# Varying a minibinder against the small subunit of nitrite reductase

The target, the small subunit of a bacterial NADH-dependent nitrite reductase: MTQALKTRENTDIQQWMTVCTVTDIFPNTGVCALVEGQQVAIFRVQTNGEDKVFALSNYDPFSKANVLSRGILGDRQGVIKVASPIYKQNFNLATGECLDDESVSVPSYPVQIVDGNVQIGV

The starting binder, 63 residues long: QEFRLFSDEEVDEIIDLIDKYYGYGEYFDDKDFFITDKKKQKKFYEALIEAMKELFPEYFEEQ

Folding the sequences together gives this model.
């Protein structure tokens, strides 16, 4: 049984931290921000002119490098995912679970857009 | 024009082309693309768009 990492639940949020505006992120790409000393990869997914944001740890456990924000976004049979640029493992953008190895996951973070501002739940 | 998200195979092609032409591994020195590094972000985005134009030009046709 692999329970590598737990994602932070919405009910545990003490506050929302504004990290950038949504326009600070190029469409369908990611950037990295420091949130409480942690590198958080924040992804902007744009469809039909609407933006959604997702947040994962920036750390790729396969390459052992903080590179997930530079990953390429894709869709695997309806699952929005990011492929790490080093060895191309795929992570579910919403949950952080590796789609190529069920024993591996990265933390995901609550994230929202309010008045054009991207906020991470802490 | 809206782009669909790419399949696994298409993403693999994009990664490989960016690596071939722009040295994708040369951008990875264990430093992240922090949101404050606008030059690095723009350089990456331009490489991504150029790869997509080469591999999937139909997404860039005007209607």
């Amino acid at each position: 049984m692999t329970q590598a990492l737990k994602t932070r639940e919405n009910t545990d949020i003490q506050q929302w931290m504004t990290v950038c505006t949504v326009t600070d992120i190029f469409p369908n790409t990611g950037v990295c921000a420091l949130v409480e000393g942690q590198q958080v990869a924040i992804f902007r997914v744009q469809t039909n002119g609407e933006d959604k944001v997702f947040a994962l740890s920036n750390y790729d456990p396969f390459s052992k490098a903080n590179v997930l924000s530079r990953g390429i976004l894709g869709d695997r049979q309806g699952v929005i995912k990011v492929a790490s640029p080093i060895y191309k493992q795929n992570f579910n953008l919403a949950t952080g679970e590796c789609l190529d190895d069920e024993s591996v996951s990265v933390p995901s973070y609550p994230v929202q857009i309010v008045d054009g501002n991207v906020q991470i739940g802490v | 024009q809206e782009f669909r998200l790419f399949s696994d195979e298409e993403v693999d092609e994009i990664i490989d082309l960016i690596d071939k032409y722009y040295g994708y591994g040369e951008y990875f020195d264990d430093k992240d693309f922090f949101i404050t590094d606008k030059k690095k972000q723009k350089k990456f985005y331009e490489a991504l768009i150029e790869a997509m134009k080469e591999l999937f030009p139909e997404y860039f046709e005007e209607q």

The binder's first helix lies across target I72, with acidic side chains reaching target R76, K81 and K88. A long loop then passes target R70 and pairs with the strand containing C32, and the second helix covers target F26, P27 and T29.

All structures and binding effects here are computed estimates that await experimental testing. Each variant is built on the incumbent, the best design so far, and compared with it.

## 1. F33K

In silico, F33K should lower affinity. In the binder's long loop, F33 rests against target R70 and forms a backbone hydrogen bond with target C32, whereas lysine keeps no lasting contact. In this version of the loop, the ring may help hold the backbone against the strand. The starting design remains the incumbent.

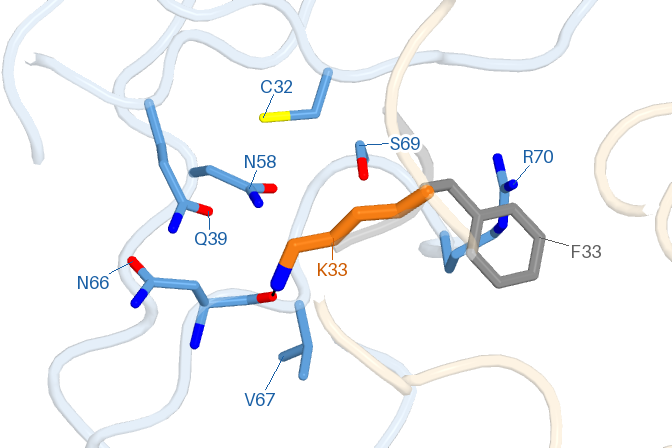
F33K near target C32 and R70, with the old side chain gray, the new one orange and target residues blue. Throughout, dashed lines are the polar contacts of just the one model drawn; the text follows the consensus of the predictions, so the two can differ.

## 2. I14V, I18F and I35V

The binder bearing these replacements is predicted to underperform the incumbent. In the first helix, V14 still meets target I72, but F18 loses isoleucine's faint contact with it. In the loop, the shorter V35 keeps target C20, V31 and C32 but no longer reaches D24. Binder Y24 also loses its hydrogen bond to the target R70 backbone, although binder D29 gains a bond to that residue. No single replacement can be blamed, and none is kept.

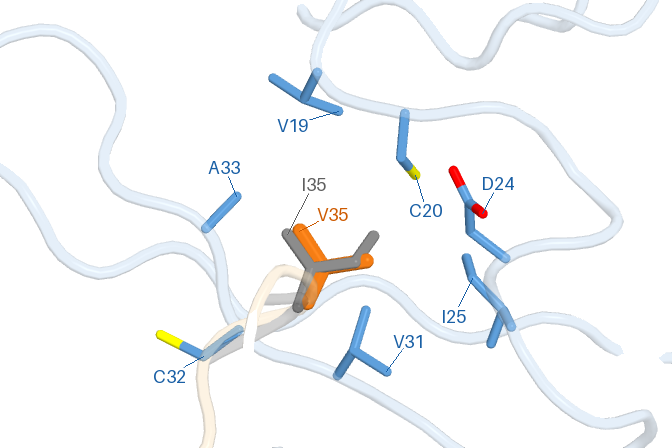
I35V beside target C20, D24, V31 and C32.

## 3. D32L and Y45M

Modelled binding suffers badly with D32L and Y45M, and both are dropped. Loop position 32 only grazes the target with either side chain. In the second helix, Y45 spans target F26, P27 and T29, while methionine reaches only F26. Losing the broad ring is a plausible cause, though the loop's lost charge could also matter.

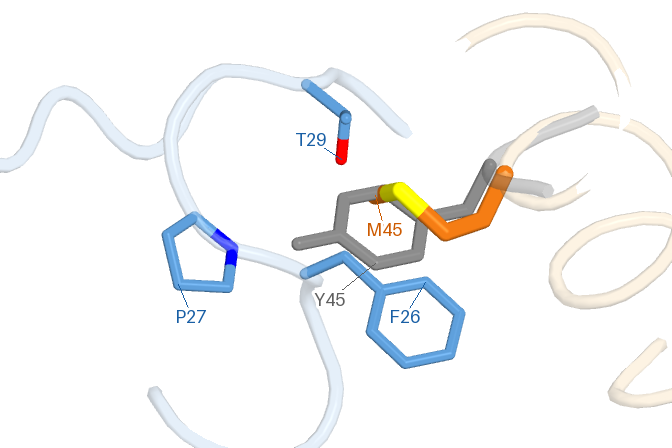
Y45M beside target F26, P27 and T29.

## 4. F6L and I15W

Together, F6L and I15W should leave affinity about unchanged. Position 6, in the opening loop, keeps its backbone hydrogen bond with target D75. In the first helix, W15 retains target I72 and K88 and extends to A83, S84 and P85. However, binder D16 loses its salt bridge to target K88, and binder I14 leaves target I72. The gains and losses may cancel, and the incumbent stays.

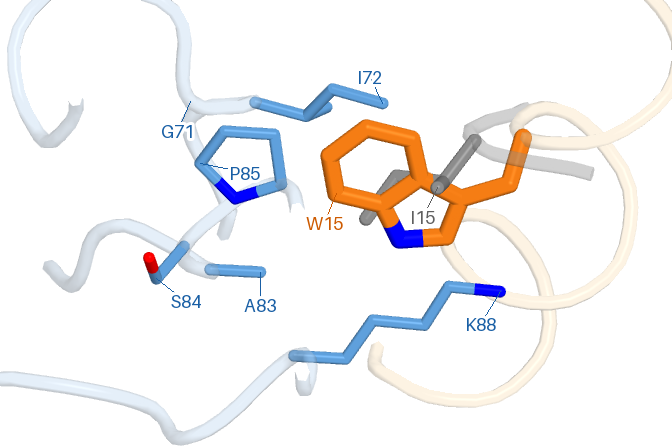
I15W among target I72, A83, S84, P85 and K88.

## 5. D8E

The D8E binder is expected to fall short of the incumbent. From the first helix, D8 forms salt bridges with target R76 and K81. Glutamate keeps the R76 bridge, loses K81 and comes close to the negatively charged target D100. The extra methylene apparently misplaces the charge, showing how even a conservative replacement can be costly. D8 stays.

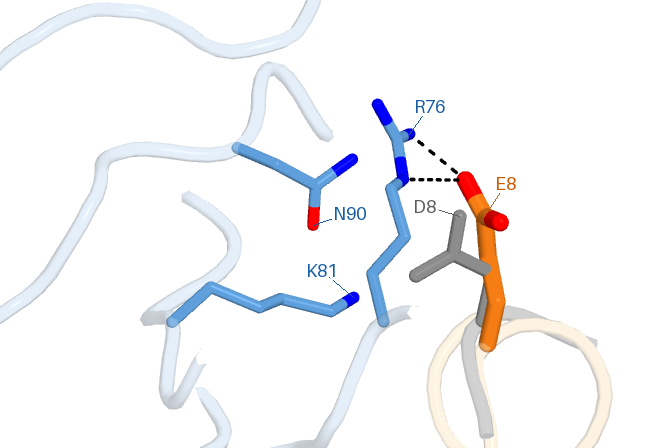
D8E near target R76, K81 and N90.

## 6. Q41N

Q41N helps predicted binding. In the second helix, glutamine lies against target F26 and V31, whereas asparagine hydrogen-bonds to target R70. Binder F44 also gains contact with target T29. The shorter amide seems better placed to engage the arginine and may let the helix settle. This variant becomes the incumbent.

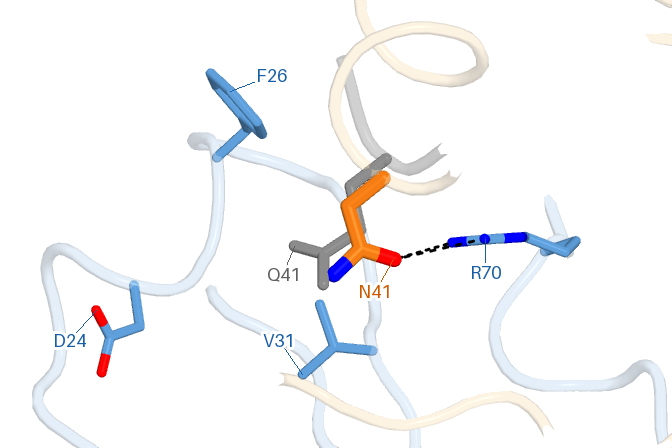
Q41N near target F26, V31 and R70.

## 7. Q1K and Y45S

By computation, Q1K with Y45S should weaken binding. At the N-terminus, K1 adds a backbone hydrogen bond to target N48 where glutamine had no stable contact. S45 keeps target F26 but gives up P27 and T29. As with methionine, the likely cost is poorer coverage of this patch, although Y45S is not tested alone. Neither replacement is kept.

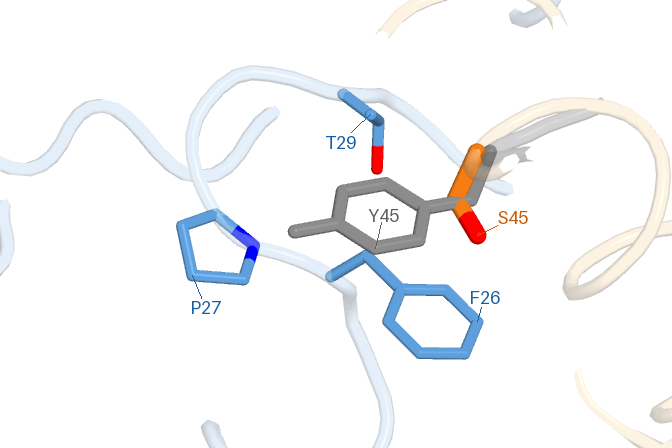
Y45S beside target F26, P27 and T29.

## 8. F34I

The binder bearing F34I is predicted to perform like the incumbent, which stays. In the loop, F34 contacts target L34, while isoleucine merely brushes target C32. Binder Y24 and F28 gain contact with target R70, and binder F44 loses target T29. The ring at position 34 appears dispensable, perhaps because its neighbors compensate.

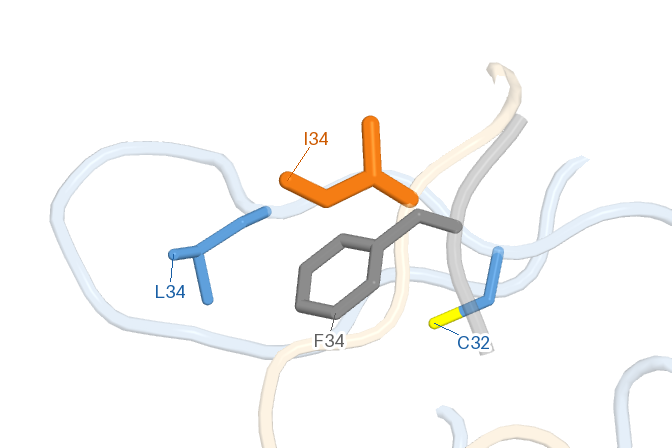
F34I beside target C32 and L34.

## 9. F3L and D8F

Computed binding drops sharply with F3L and D8F, so both are discarded. Position 3, in the opening loop, is marginal to the interface either way. F8 cannot form aspartate's salt bridges with target R76 and K81, and binder L5 loses target G74 and D75. Together with D8E, this suggests that a precisely placed negative charge anchors this end of the binder.

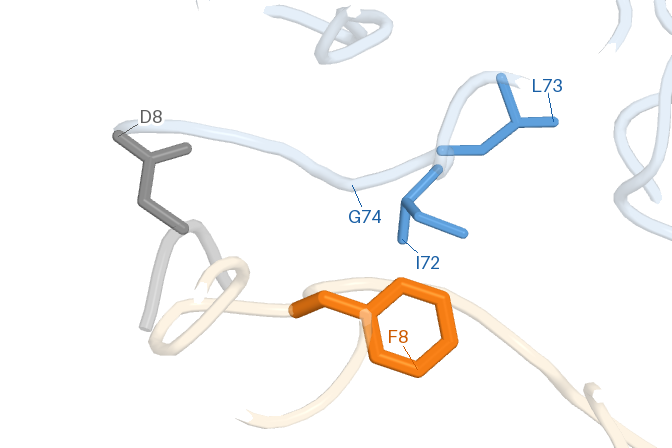
D8F near target I72, L73 and G74, with the old binder laid onto the new pose.

## 10. K31L, F44D and Y45M

In silico, this combination should greatly reduce affinity. Loop position 31 stays clear of the target. In the second helix, D44 gains a salt bridge with target R70 but loses phenylalanine's contact with T29, and M45 loses target P27. Binder Y24 also loses its hydrogen bond to target R70, and binder K42 leaves target F26. One new salt bridge probably cannot repay the removal of two neighboring aromatic rings. The incumbent stands.

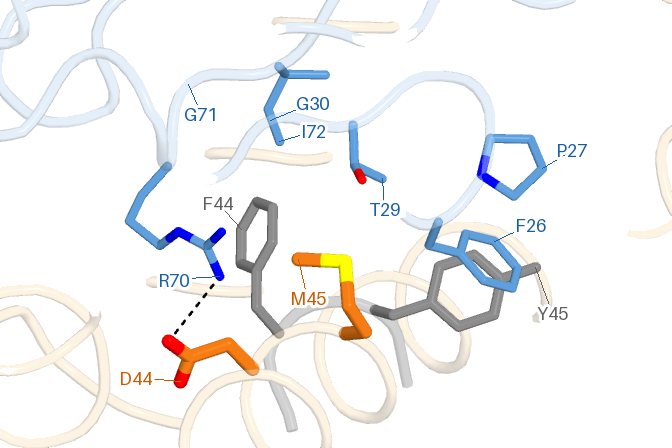
Y45M and F44D near target F26, P27, T29 and R70.

## 11. Y27F and F34E

The binder bearing Y27F and F34E is predicted to outperform the incumbent. Y27 has no persistent contact in the incumbent, while F27 lies against target R70 and hydrogen-bonds to it through the backbone. E34 trades contact with target L34 for a salt bridge to R70 and hydrogen bonds to S69 and the C32 backbone. Binder Y24 and F28 close in on target R70 as binder F33 leaves it.

An acid and aromatic rings both suit arginine's flat, positive tip, but the replacements' separate shares are unknown. Both enter the new incumbent.

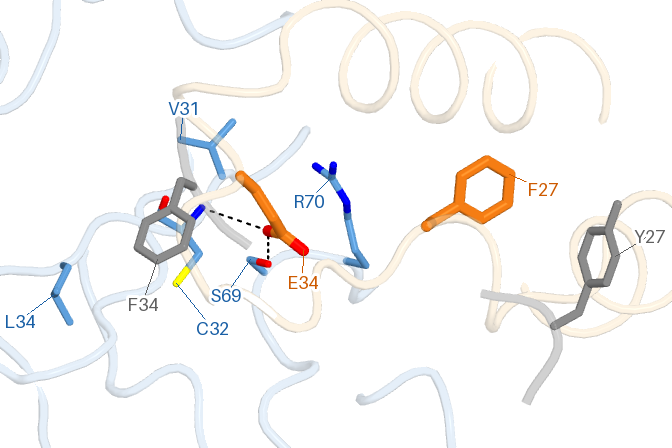
F34E and Y27F near target C32, L34, S69 and R70.

## 12. K31P, F33K and T36S

These loop replacements together help modelled binding, and all are carried forward. Positions 31 and 36 previously made no lasting contact. Now P31 forms a backbone hydrogen bond to target Q39, and S36 touches target V31 and hydrogen-bonds to the C32 backbone. Binder E34 pairs its backbone with target L34, and binder D29 forms a salt bridge with target R70, while binder I35 loses target V31 and A33.

K33 only skims target L34, which F33 contacted more fully. F33K was unfavorable alone in variant 1, but the ring has since given up its original contacts, which may make it expendable.

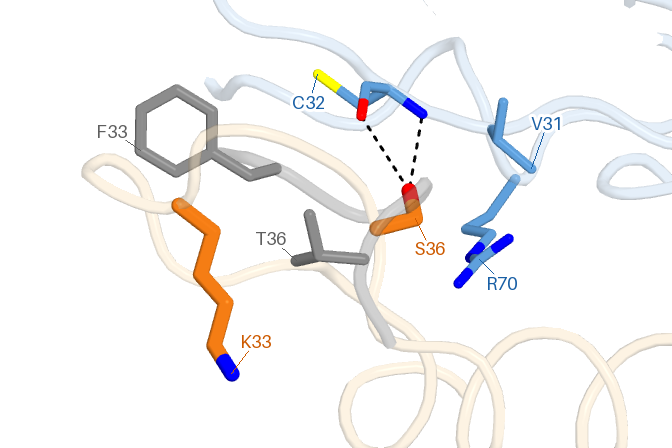
T36S and F33K near target V31, C32 and R70, with the old binder laid onto the new pose.

## 13. I14F

I14F should lower computed affinity and is not kept. Both side chains contact target I72 from the first helix, so the contacts do not explain the result. The rigid ring may simply fit less comfortably.

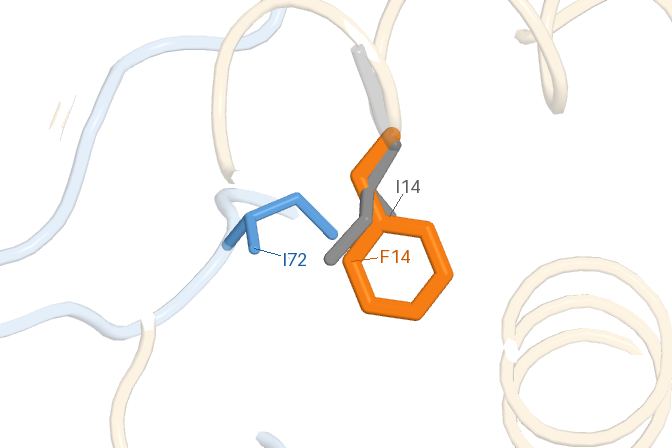
I14F beside target I72.

## 14. V11D, D37I and N41Y

This variant is expected to bind less well than the incumbent, which stays. In the first helix, D11 adds a salt bridge to target K81 but puts a charge against the nonpolar I72. In the loop, I37 trades a faint contact with target R70 for V31. Y41 spreads over target I25, F26, V31 and R70 and hydrogen-bonds to T29 and the F26 backbone, but lacks asparagine's bond to R70.

Binder P31, S36 and K42 lose contacts with target Q39, V31 and F26, respectively. The added bulk may displace these neighbors, though the cause is not isolated.

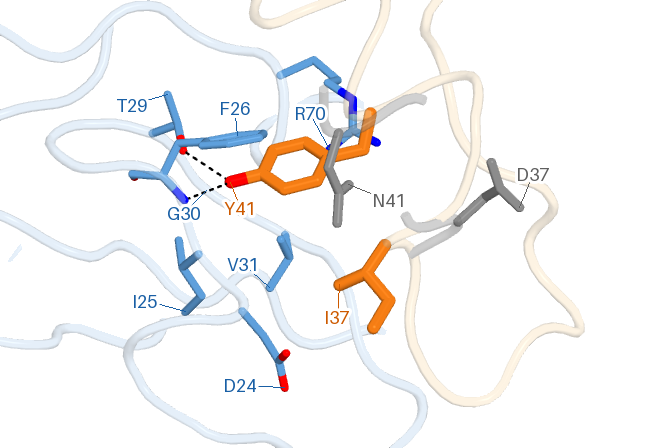
N41Y and D37I near target I25, F26, T29, V31 and R70.

## 15. F6Y

F6Y neither helps nor hurts predicted binding. Tyrosine keeps the backbone hydrogen bond with target D75, as leucine did, suggesting that this position works mainly through its backbone. Binder I35 regains contact with target A33, but the incumbent stays.

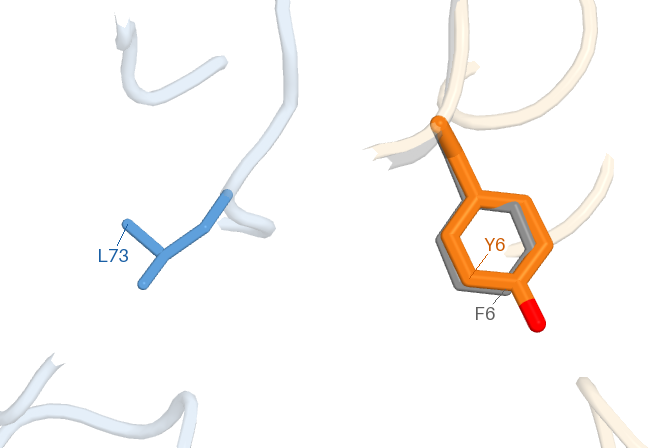
F6Y near target L73.

## 16. V11L, D12A and I15W

In silico, these first-helix replacements should weaken binding substantially. L11 still meets target I72, while A12 loses aspartate's contact with target K88. W15 keeps target I72, P85 and K88 and adds a hydrogen bond to the P85 backbone. Yet binder I14 loses target I72, and binder Y24 loses its hold on target R70.

I15W was tolerated alongside F6L, so crowding from two enlarged side chains, or the lost acid, may be responsible. None is kept.

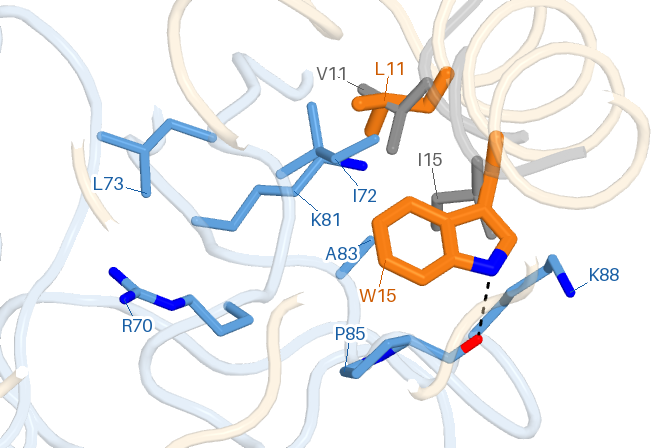
I15W and V11L near target I72, A83, P85 and K88.

## The final design and what the target wants

The best design is variant 12, which carries Y27F, K31P, F33K, F34E, T36S and Q41N and is predicted to bind far better than the start: QEFRLFSDEEVDEIIDLIDKYYGYGEFFDDPDKEISDKKKNKKFYEALIEAMKELFPEYFEEQ

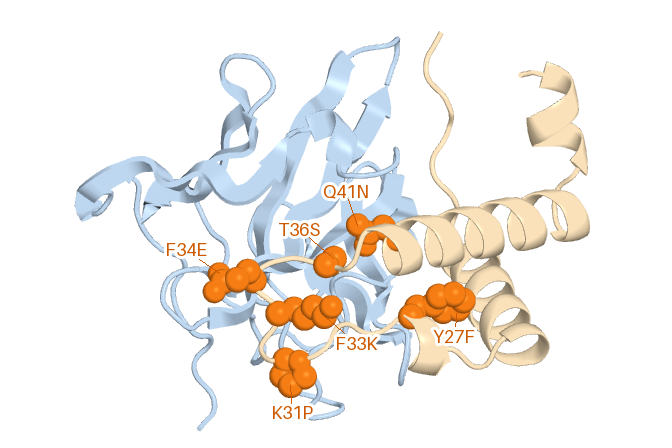
The whole final complex, with the target pale blue, the binder pale orange and side chains that differ from the start as orange spheres.

The predictions favor surrounding target R70 with aromatic and polar partners. In the final model, these are binder Y24, F27, F28 and F44, the acid D29 and the short amide N41. They also favor a loop whose backbone bonds to the neighboring strands, with binder P31 at target Q39, E34 at target L34 and the small S36 at target C32. The loop replacements arrived in groups, so their individual value is uncertain.

On the first helix, the favored arrangement has aspartate at position 8 for target R76 and K81, moderately sized aliphatic residues at 11, 14 and 15 around target I72, and acids at 12 and 16 beside target K88. On the second, it keeps tyrosine at 45 over target F26 and P27, since every variant replacing it fared worse, though always with other changes. Position 6 tolerates different large side chains.

The predictions discourage lengthening or neutralizing binder D8, adding bulk around target I72, and stripping the rings from binder positions 44 and 45. Above all, they caution against gaining a new contact at the expense of those its neighbors already make.